Biochemist: The target is an L,D-transpeptidase-like protein from Pseudomonadota, possibly just one domain of it, and the binder is a 78-residue minibinder.

Target sequence: MAFTIGKFFYVNKVPASGWLSVALKSSGAWVPLLEYTKLKITEISHNRVYFQILDGGQKNKIASLGENNAKEYLGSNAPNQAGDQVIVKYGAIDEVYSRARGEKYKQQIGTLIVDGISALVTLNTDLGAVTIEGGFTPIPPGIYKILVPPNPHDKNMTEFYRTQVEPSLRSDQVWFPIEFGDNSRFIHLGNISEGCVTVMDLNKWNAIYKALIGHRTPDGRYVGKLTVQK

Starting binder: SLKKLKKSFEKEADRVRKSAEKHFEKEDESYKLVMKLIDSFEEAAKNIKNKEEMIANLRNFLEASYDLLDFLLEKKKK

The predicted pose of the binder on its target:
């Protein structure tokens, strides 16, 4: 047995969704953990490894995995404790044809840069359909914190990118909230934005995900900072 | 206002539903995927009690629904 009571371990492997299900000791209910969630082993008994969750949306709860799953999904690889730096630079406004709407609309394009990875993003797609004070707007220039997501994004919104478009895509349910207003803007994959930082280069999502999820600020609340520039 | 945002969501959900009905048969997996997405957002919308949550719901719906439809229609083109 590789696990030792009182030692720290991390979620080092996750299912395709980006979230590992673990059983709460208190209720038996399954709760989701992100890759790089920090754990402290509290008990090993009768083929189960118990641990206290030290960060993320399930912080301070005691949970467990069966011994074989613990060996597969838990490890000693810690995240980078400095947090990451993401730069988004505004680019051109492009026109795109939508078959679903039968019309053209404009997109505010940008470039996202993280850990030497450069990817095309859309910061706002003017669908013309929503008029609340002129519609949704792109994220303004500024410096923002990028939150560790507390829960999986709804699979009905994300799974089709993996099942219908790019089979090699992983972690489709991991959308990184940006700390701005109500935190409803995300760094996520896709081709349409109503104010999110939407990564259009789907073939780069896995690398961008790995760059972000592998970092934590010391308090465990953030994966890094986002700087938005014109 | 929350009331105006809920009406906007209902209008957009109807537009997406009609687009799916126009392009796909009800037995088609593509039709089912779009309807499942719409149903998820409609259920969430019933429980929203403030403007900020409804703005977030509408944002996410527009992003996901039109992206899904456009991907499915590009696939059908072949």

What does the site look like?

Structural biologist: It combines a largely nonpolar helical face at M157, F160 and Y161, strand residues such as W175, F186 and H188, and loops around R101, F136 and E194. The binder engages it mainly through its third helix. Every structure and binding effect we discuss is computed, not measured.

Biochemist: The reference is the best design so far, initially the starting binder. Does replacing its L with I at position 68 and L with Y at position 69 give better or worse binding?

Structural biologist: Much worse, by prediction. These positions still touch target F160 and A100, respectively, but binder Y66 loses its packing on A100, and D67 its packing on target N191 and I192. The new shapes may unsettle their neighbors, though I can't separate the two effects.

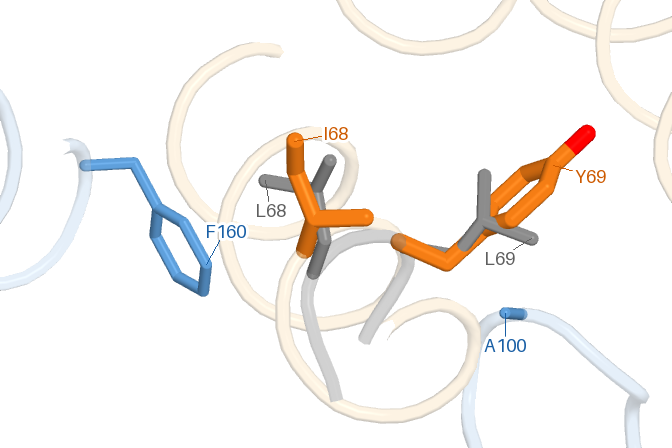
L to I at position 68 and L to Y at position 69 near target F160 and A100, with old side chains gray, new ones orange and target residues blue. Each close-up shows one of several predicted models, with close polar atoms joined by dashes; the text follows the consensus of the predictions, so the two can differ.

Biochemist: Does A to V at position 56 disrupt association with the target?

Structural biologist: Yes, severely, in the prediction. The alanine only grazes target S184, and the valine variant can't be placed reliably on the target. A branched side chain may not fit here, but I have no dependable contacts to confirm that.

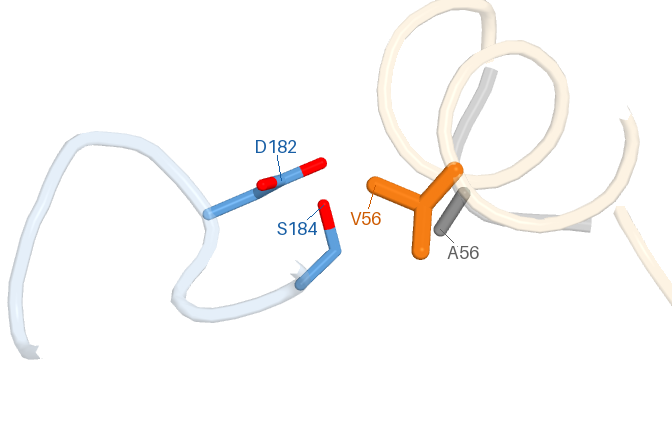
A to V at position 56, overlaid on the reference pose, near target D182 and S184.

Biochemist: Would F to I at position 71 give me a better binder?

Structural biologist: Yes, a better one is predicted. The phenylalanine in the third helix lies against target F160 and V165. Isoleucine keeps those contacts and adds Y161, while binder K75 gains a hydrogen bond to the backbone of target Q164. The smaller, branched side chain seems to nest better against this helix. This variant becomes the reference.

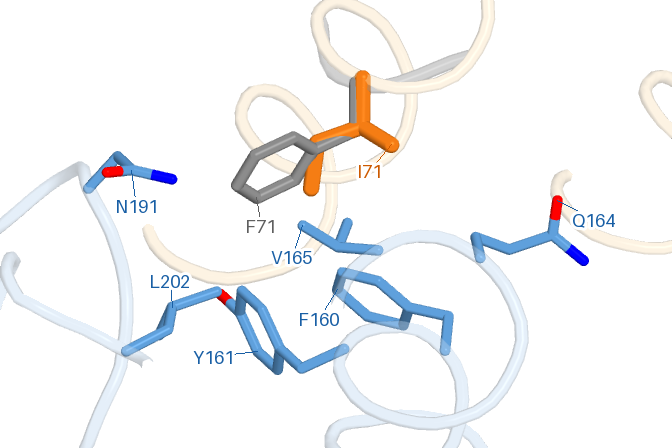
F to I at position 71, with target F160, Y161 and V165.

Biochemist: Would L to A at position 33 outcompete that reference?

Structural biologist: No, I'd expect it to lose. From the second helix, leucine rests against target Q164, whereas alanine has no lasting contact. Even a polar residue like glutamine offers carbon atoms to pack against, and alanine is probably too short to reach them.

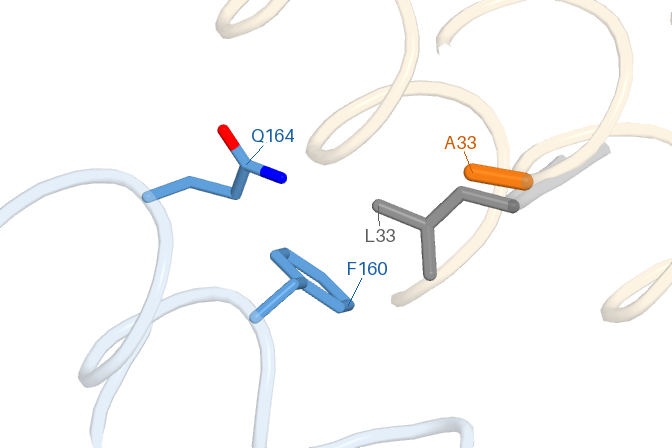
L to A at position 33, near target F160 and Q164.

Biochemist: Is the target bound less tightly after K to H at position 51 and D to F at position 67?

Structural biologist: Yes, less tightly in the model. Neither residue at 51 keeps in contact with the target. Binder D67 hydrogen-bonds to target Y161 and to the side chain and backbone of N191. Phenylalanine packs against these and against F160, G190 and L202, but can't make those bonds. That is the likelier cause, though the replacements come together.

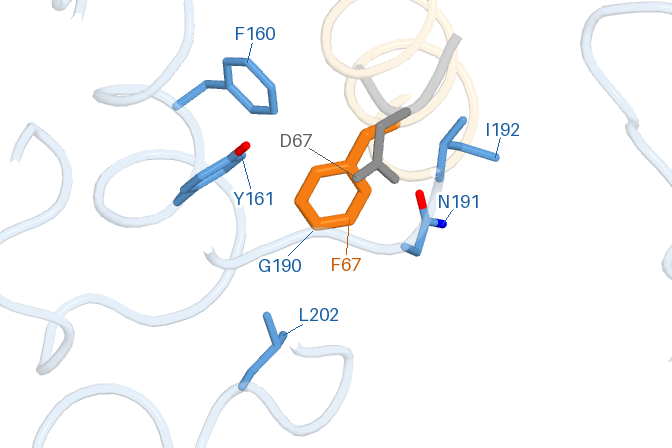
D to F at position 67, with target F160, Y161, N191 and L202.

Biochemist: What do you expect from A to E at position 44 with N to M at position 60?

Structural biologist: Probably stronger binding. Position 44 makes no stable target contact before or after. At 60, asparagine only skims target H153, W175, S184 and F186, while methionine settles against M157, W175 and F186. A flexible, nonpolar chain suits those surroundings and plausibly explains the gain, although E44 may contribute. Both replacements join I71 in the reference.

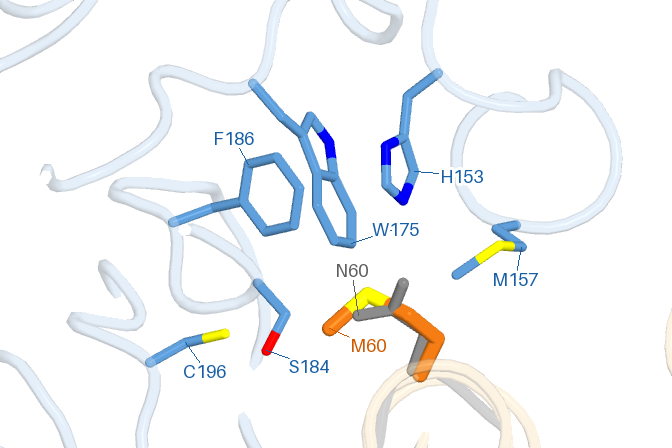
N to M at position 60, with target M157, W175 and F186.

Biochemist: For the next round I'm considering F to W at position 41. Better or worse?

Structural biologist: Worse; predicted binding drops. Both rings contact target M157, so the larger one finds no new partner. Binder E44 also comes close to target D154, and their negative charges may repel.

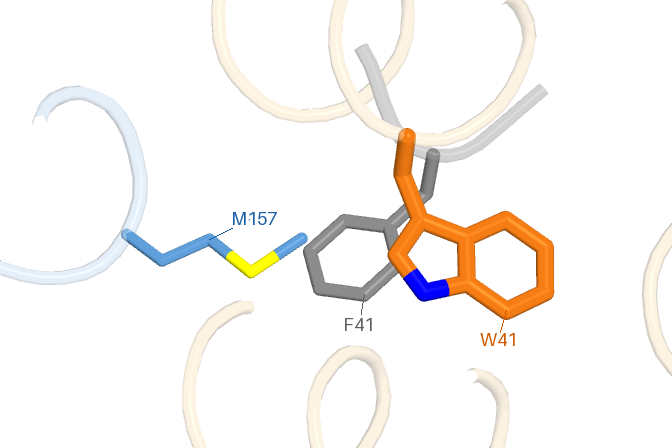
F to W at position 41, beside target M157.

Biochemist: Does A to P at position 64 interfere with association?

Structural biologist: Yes, association is predicted to suffer. Proline keeps alanine's contact with target M157 and adds F160, but binder M60 comes away from M157. Proline also lacks the backbone hydrogen a helix needs, so it may distort the main binding helix.

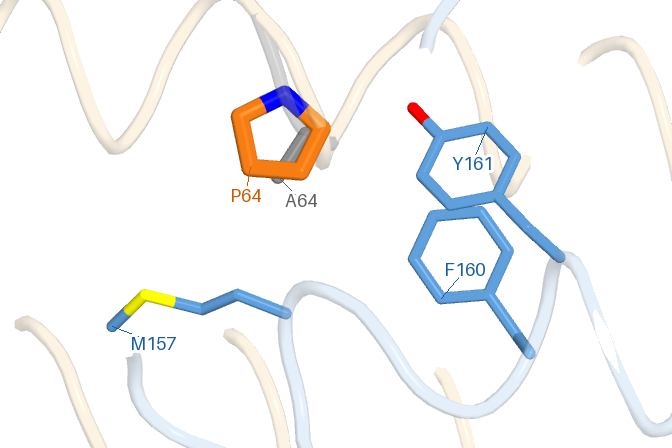
A to P at position 64, with target M157 and F160.

Biochemist: Would L to R at position 58 with L to F at position 72 improve on the reference?

Structural biologist: No, the computed result is a far worse binder. Binder L58 lies against target I132 and F136. Arginine keeps I132 and hydrogen-bonds to the backbone of V130, but gives up F136. Position 72 touches target Q164 either way. A charge in that nonpolar patch could be costly, though the phenylalanine may share responsibility.

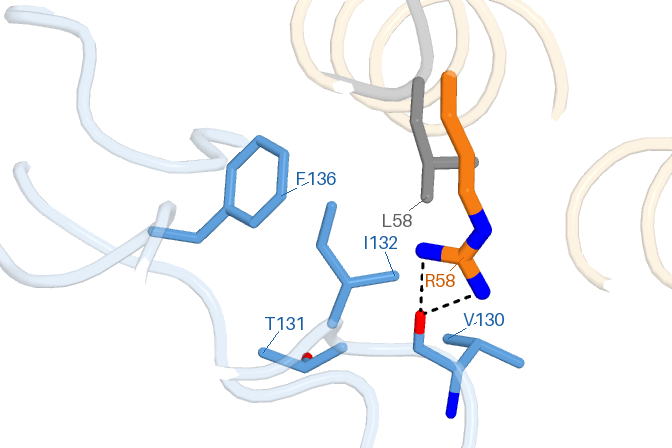
L to R at position 58, with target V130, I132 and F136.

Biochemist: Would L to H at position 62 with E to L at position 63 win in competition with the reference?

Structural biologist: No, it is predicted to lose. At 62, histidine trades leucine's contact with target F136 for V130 and a hydrogen bond to E194. At 63, leucine packs on target W175, I192 and S193 but forfeits glutamate's hydrogen bonds to H188 and the E194 backbone. The new contacts apparently don't repay the lost ones.

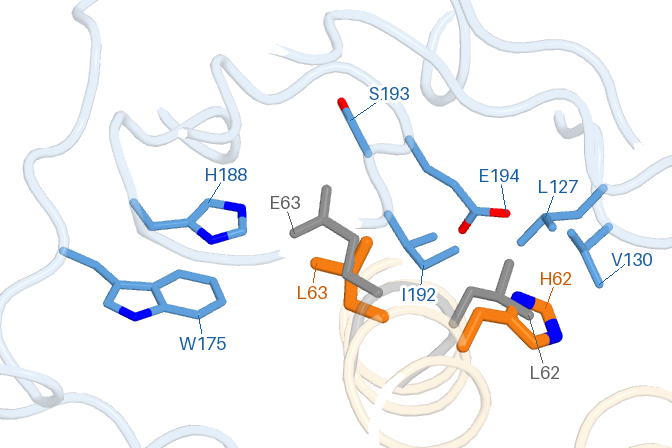
L to H at position 62 and E to L at position 63, with target W175, H188 and E194.

Biochemist: Does the hold on the target loosen after L to K at position 62 and E to D at position 63?

Structural biologist: Yes, it loosens in the model, and the binder shifts. Lysine abandons leucine's packing on target L127, F136 and E194, merely brushing R101 and V130. Aspartate loses glutamate's hydrogen bonds, perhaps for lack of reach, and puts its charge near E194. The salt bridge from binder E12 to target R101 also breaks. Either replacement could be responsible.

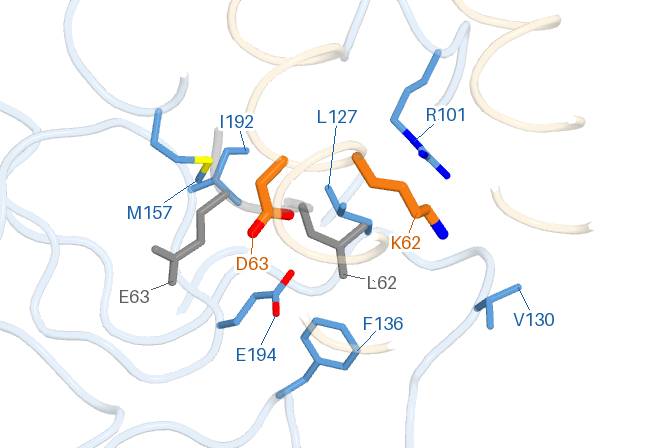
L to K at position 62 and E to D at position 63, with target L127, F136 and E194.

Biochemist: What should L to S at position 68 with L to K at position 69 do to binding?

Structural biologist: Probably weaken it greatly. Contacts with target F160 and A100 persist, but serine offers little nonpolar surface and lysine brings a charge. Binder E74 also loses its salt bridge to target R99, and K75 a hydrogen bond to Q164. Together with the first round, this suggests that the leucines' shape matters as well as their hydrophobicity.

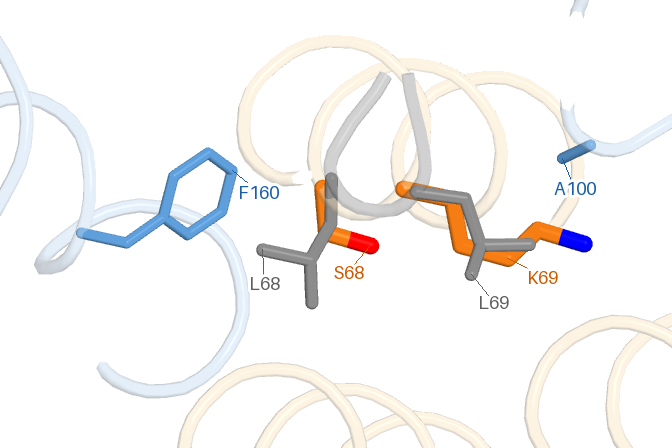
L to S at position 68 and L to K at position 69, beside target F160 and A100.

Biochemist: Suppose I order E to L at position 63 with A to V at position 64. Does binding rise or fall?

Structural biologist: Predicted binding falls. Leucine again exchanges the hydrogen bonds to target H188 and E194 for packing on W175 and I192. Valine adds target F160 to alanine's contact with M157, but is less comfortable in a helix. I suspect the missing bonds, without being able to clear the valine.

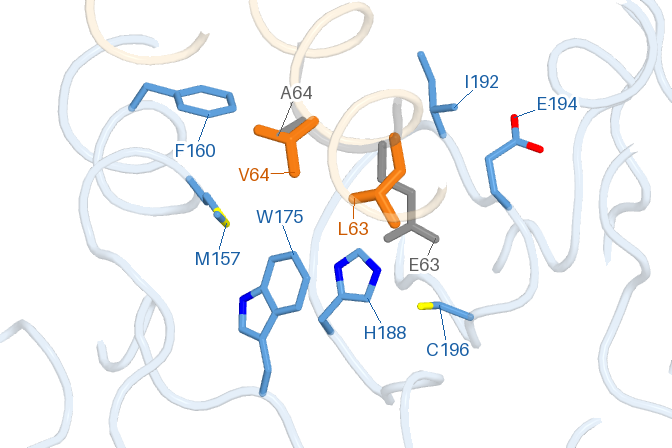
E to L at position 63 and A to V at position 64, with target M157, F160, W175 and H188.

Biochemist: Does K to Y at position 36 disrupt the complex?

Structural biologist: Yes, it is computed to be weaker. Lysine and tyrosine both lie against target N156, while binder S40 switches its hydrogen bond from target D154 to N156. These contacts don't clearly explain the drop.

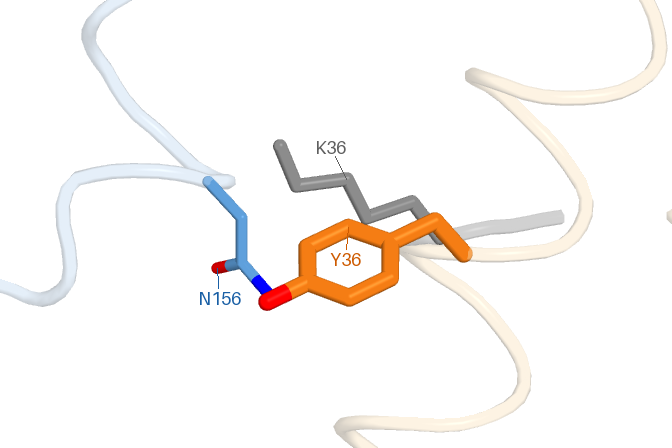
K to Y at position 36, beside target N156.

Biochemist: Would ordering I to R at position 55 get me a better binder?

Structural biologist: No, an equivalent one is predicted, so the reference stays. Both side chains pack against target F136. Arginine's carbon stem may stand in for isoleucine while its charged tip stays in water.

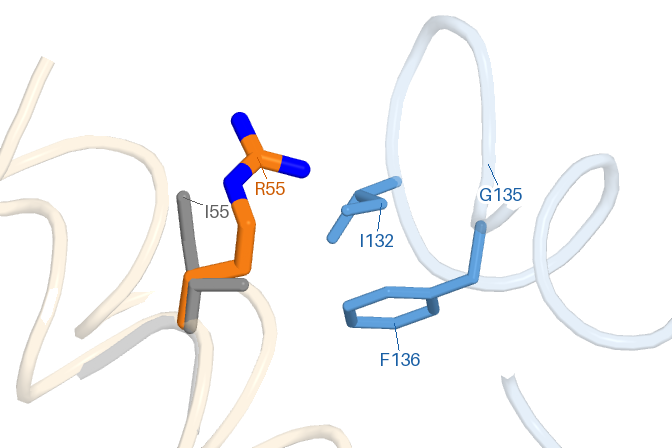
I to R at position 55, near target I132 and F136.

Biochemist: Could E to Q at position 63 outcompete the reference?

Structural biologist: Plausibly not; they look evenly matched in the model, and the reference keeps its glutamate. Glutamine preserves the hydrogen bonds to target H188 and the E194 backbone, along with packing on S193, E194 and C196, and adds I192. I infer that reach and hydrogen bonding matter more here than charge.

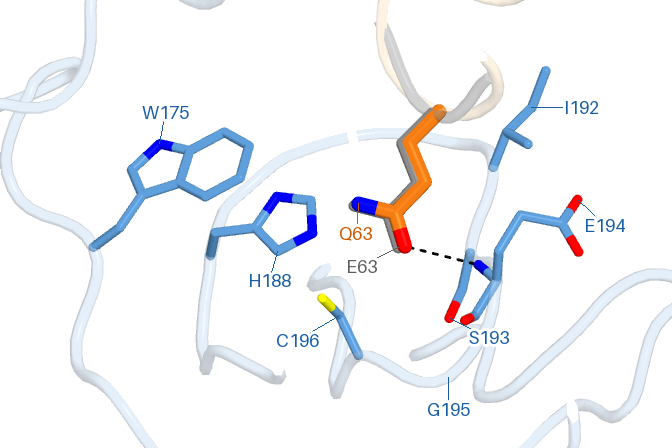
E to Q at position 63, with target H188, I192, E194 and C196.

Biochemist: Is the target held less tightly after K to S at position 36?

Structural biologist: Yes, less tightly, by prediction. Serine hardly reaches target N156, where lysine packs, and the distant salt bridge from binder E74 to target R99 disappears. Since tyrosine keeps the N156 contact and also does worse, lysine's charge or flexibility may matter too.

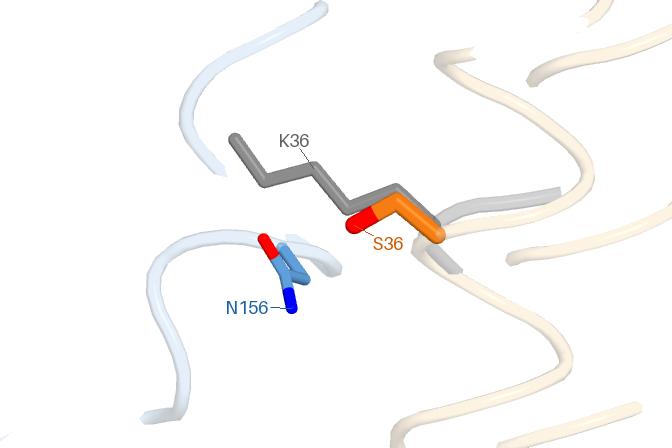
K to S at position 36, beside target N156.

Biochemist: What effect do you expect from R to I at position 59?

Structural biologist: Probably weaker binding. Isoleucine retains arginine's packing on target F136 and E194 but loses its hydrogen bonds to S184 and the E194 backbone. Those bonds seem to outweigh any repulsion between the arginine and nearby target R185.

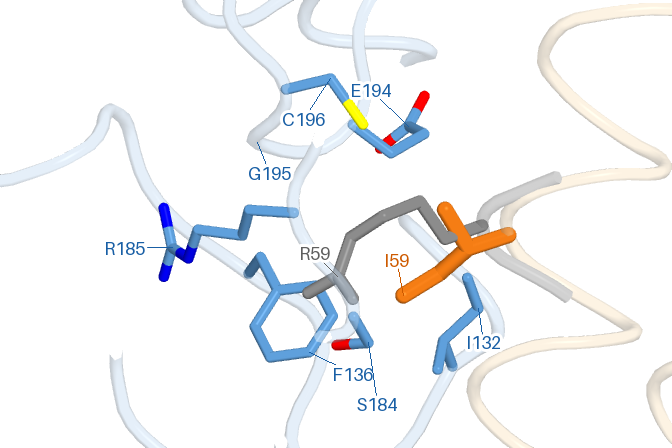
R to I at position 59, with target F136, S184, R185 and E194.

Biochemist: Which design is best overall?

Structural biologist: The one carrying F to I at position 71, A to E at position 44 and N to M at position 60. It is predicted to bind far better than the starting binder, and its interface is modelled with confidence.

Final sequence: SLKKLKKSFEKEADRVRKSAEKHFEKEDESYKLVMKLIDSFEEEAKNIKNKEEMIANLRMFLEASYDLLDILLEKKKK

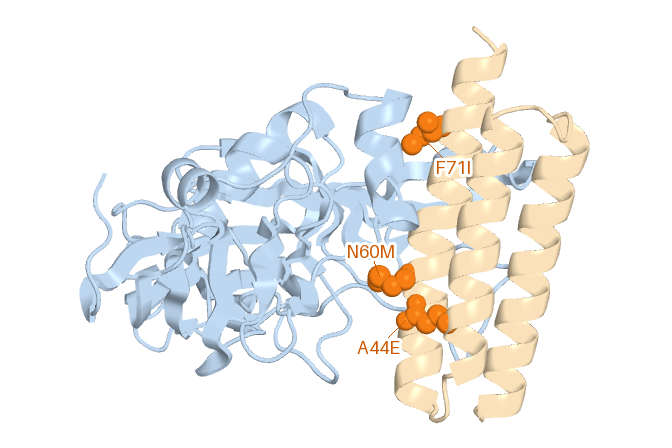
The whole final complex, with the target pale blue, the binder pale orange and side chains that differ from the start as orange spheres.

Biochemist: So what does this target want from a binder?

Structural biologist: The predictions favor a third helix that combines hydrogen bonds with well-fitted nonpolar side chains. The bonds come from binder R59 to target S184 and E194, from E or Q at 63 to H188 and E194, and from D67 to Y161 and N191. Binder Y66 and D70 also bond to the target's stretch from S98 to R101, though neither is varied here.

For packing, they favor isoleucine at 71 against target F160, Y161 and V165, and probably methionine at 60 against M157, W175 and F186. Leucines look best kept at 58, 62, 68, 69 and 72, although that evidence comes from paired replacements. The second helix supports them with L33, K36 and F41, while position 55 tolerates isoleucine or arginine.

The predictions argue against valine at 56, proline at 64, extra bulk at 41, short side chains at 33 or 36, and trading the hydrogen bonds at 59, 63 or 67 for nonpolar contact.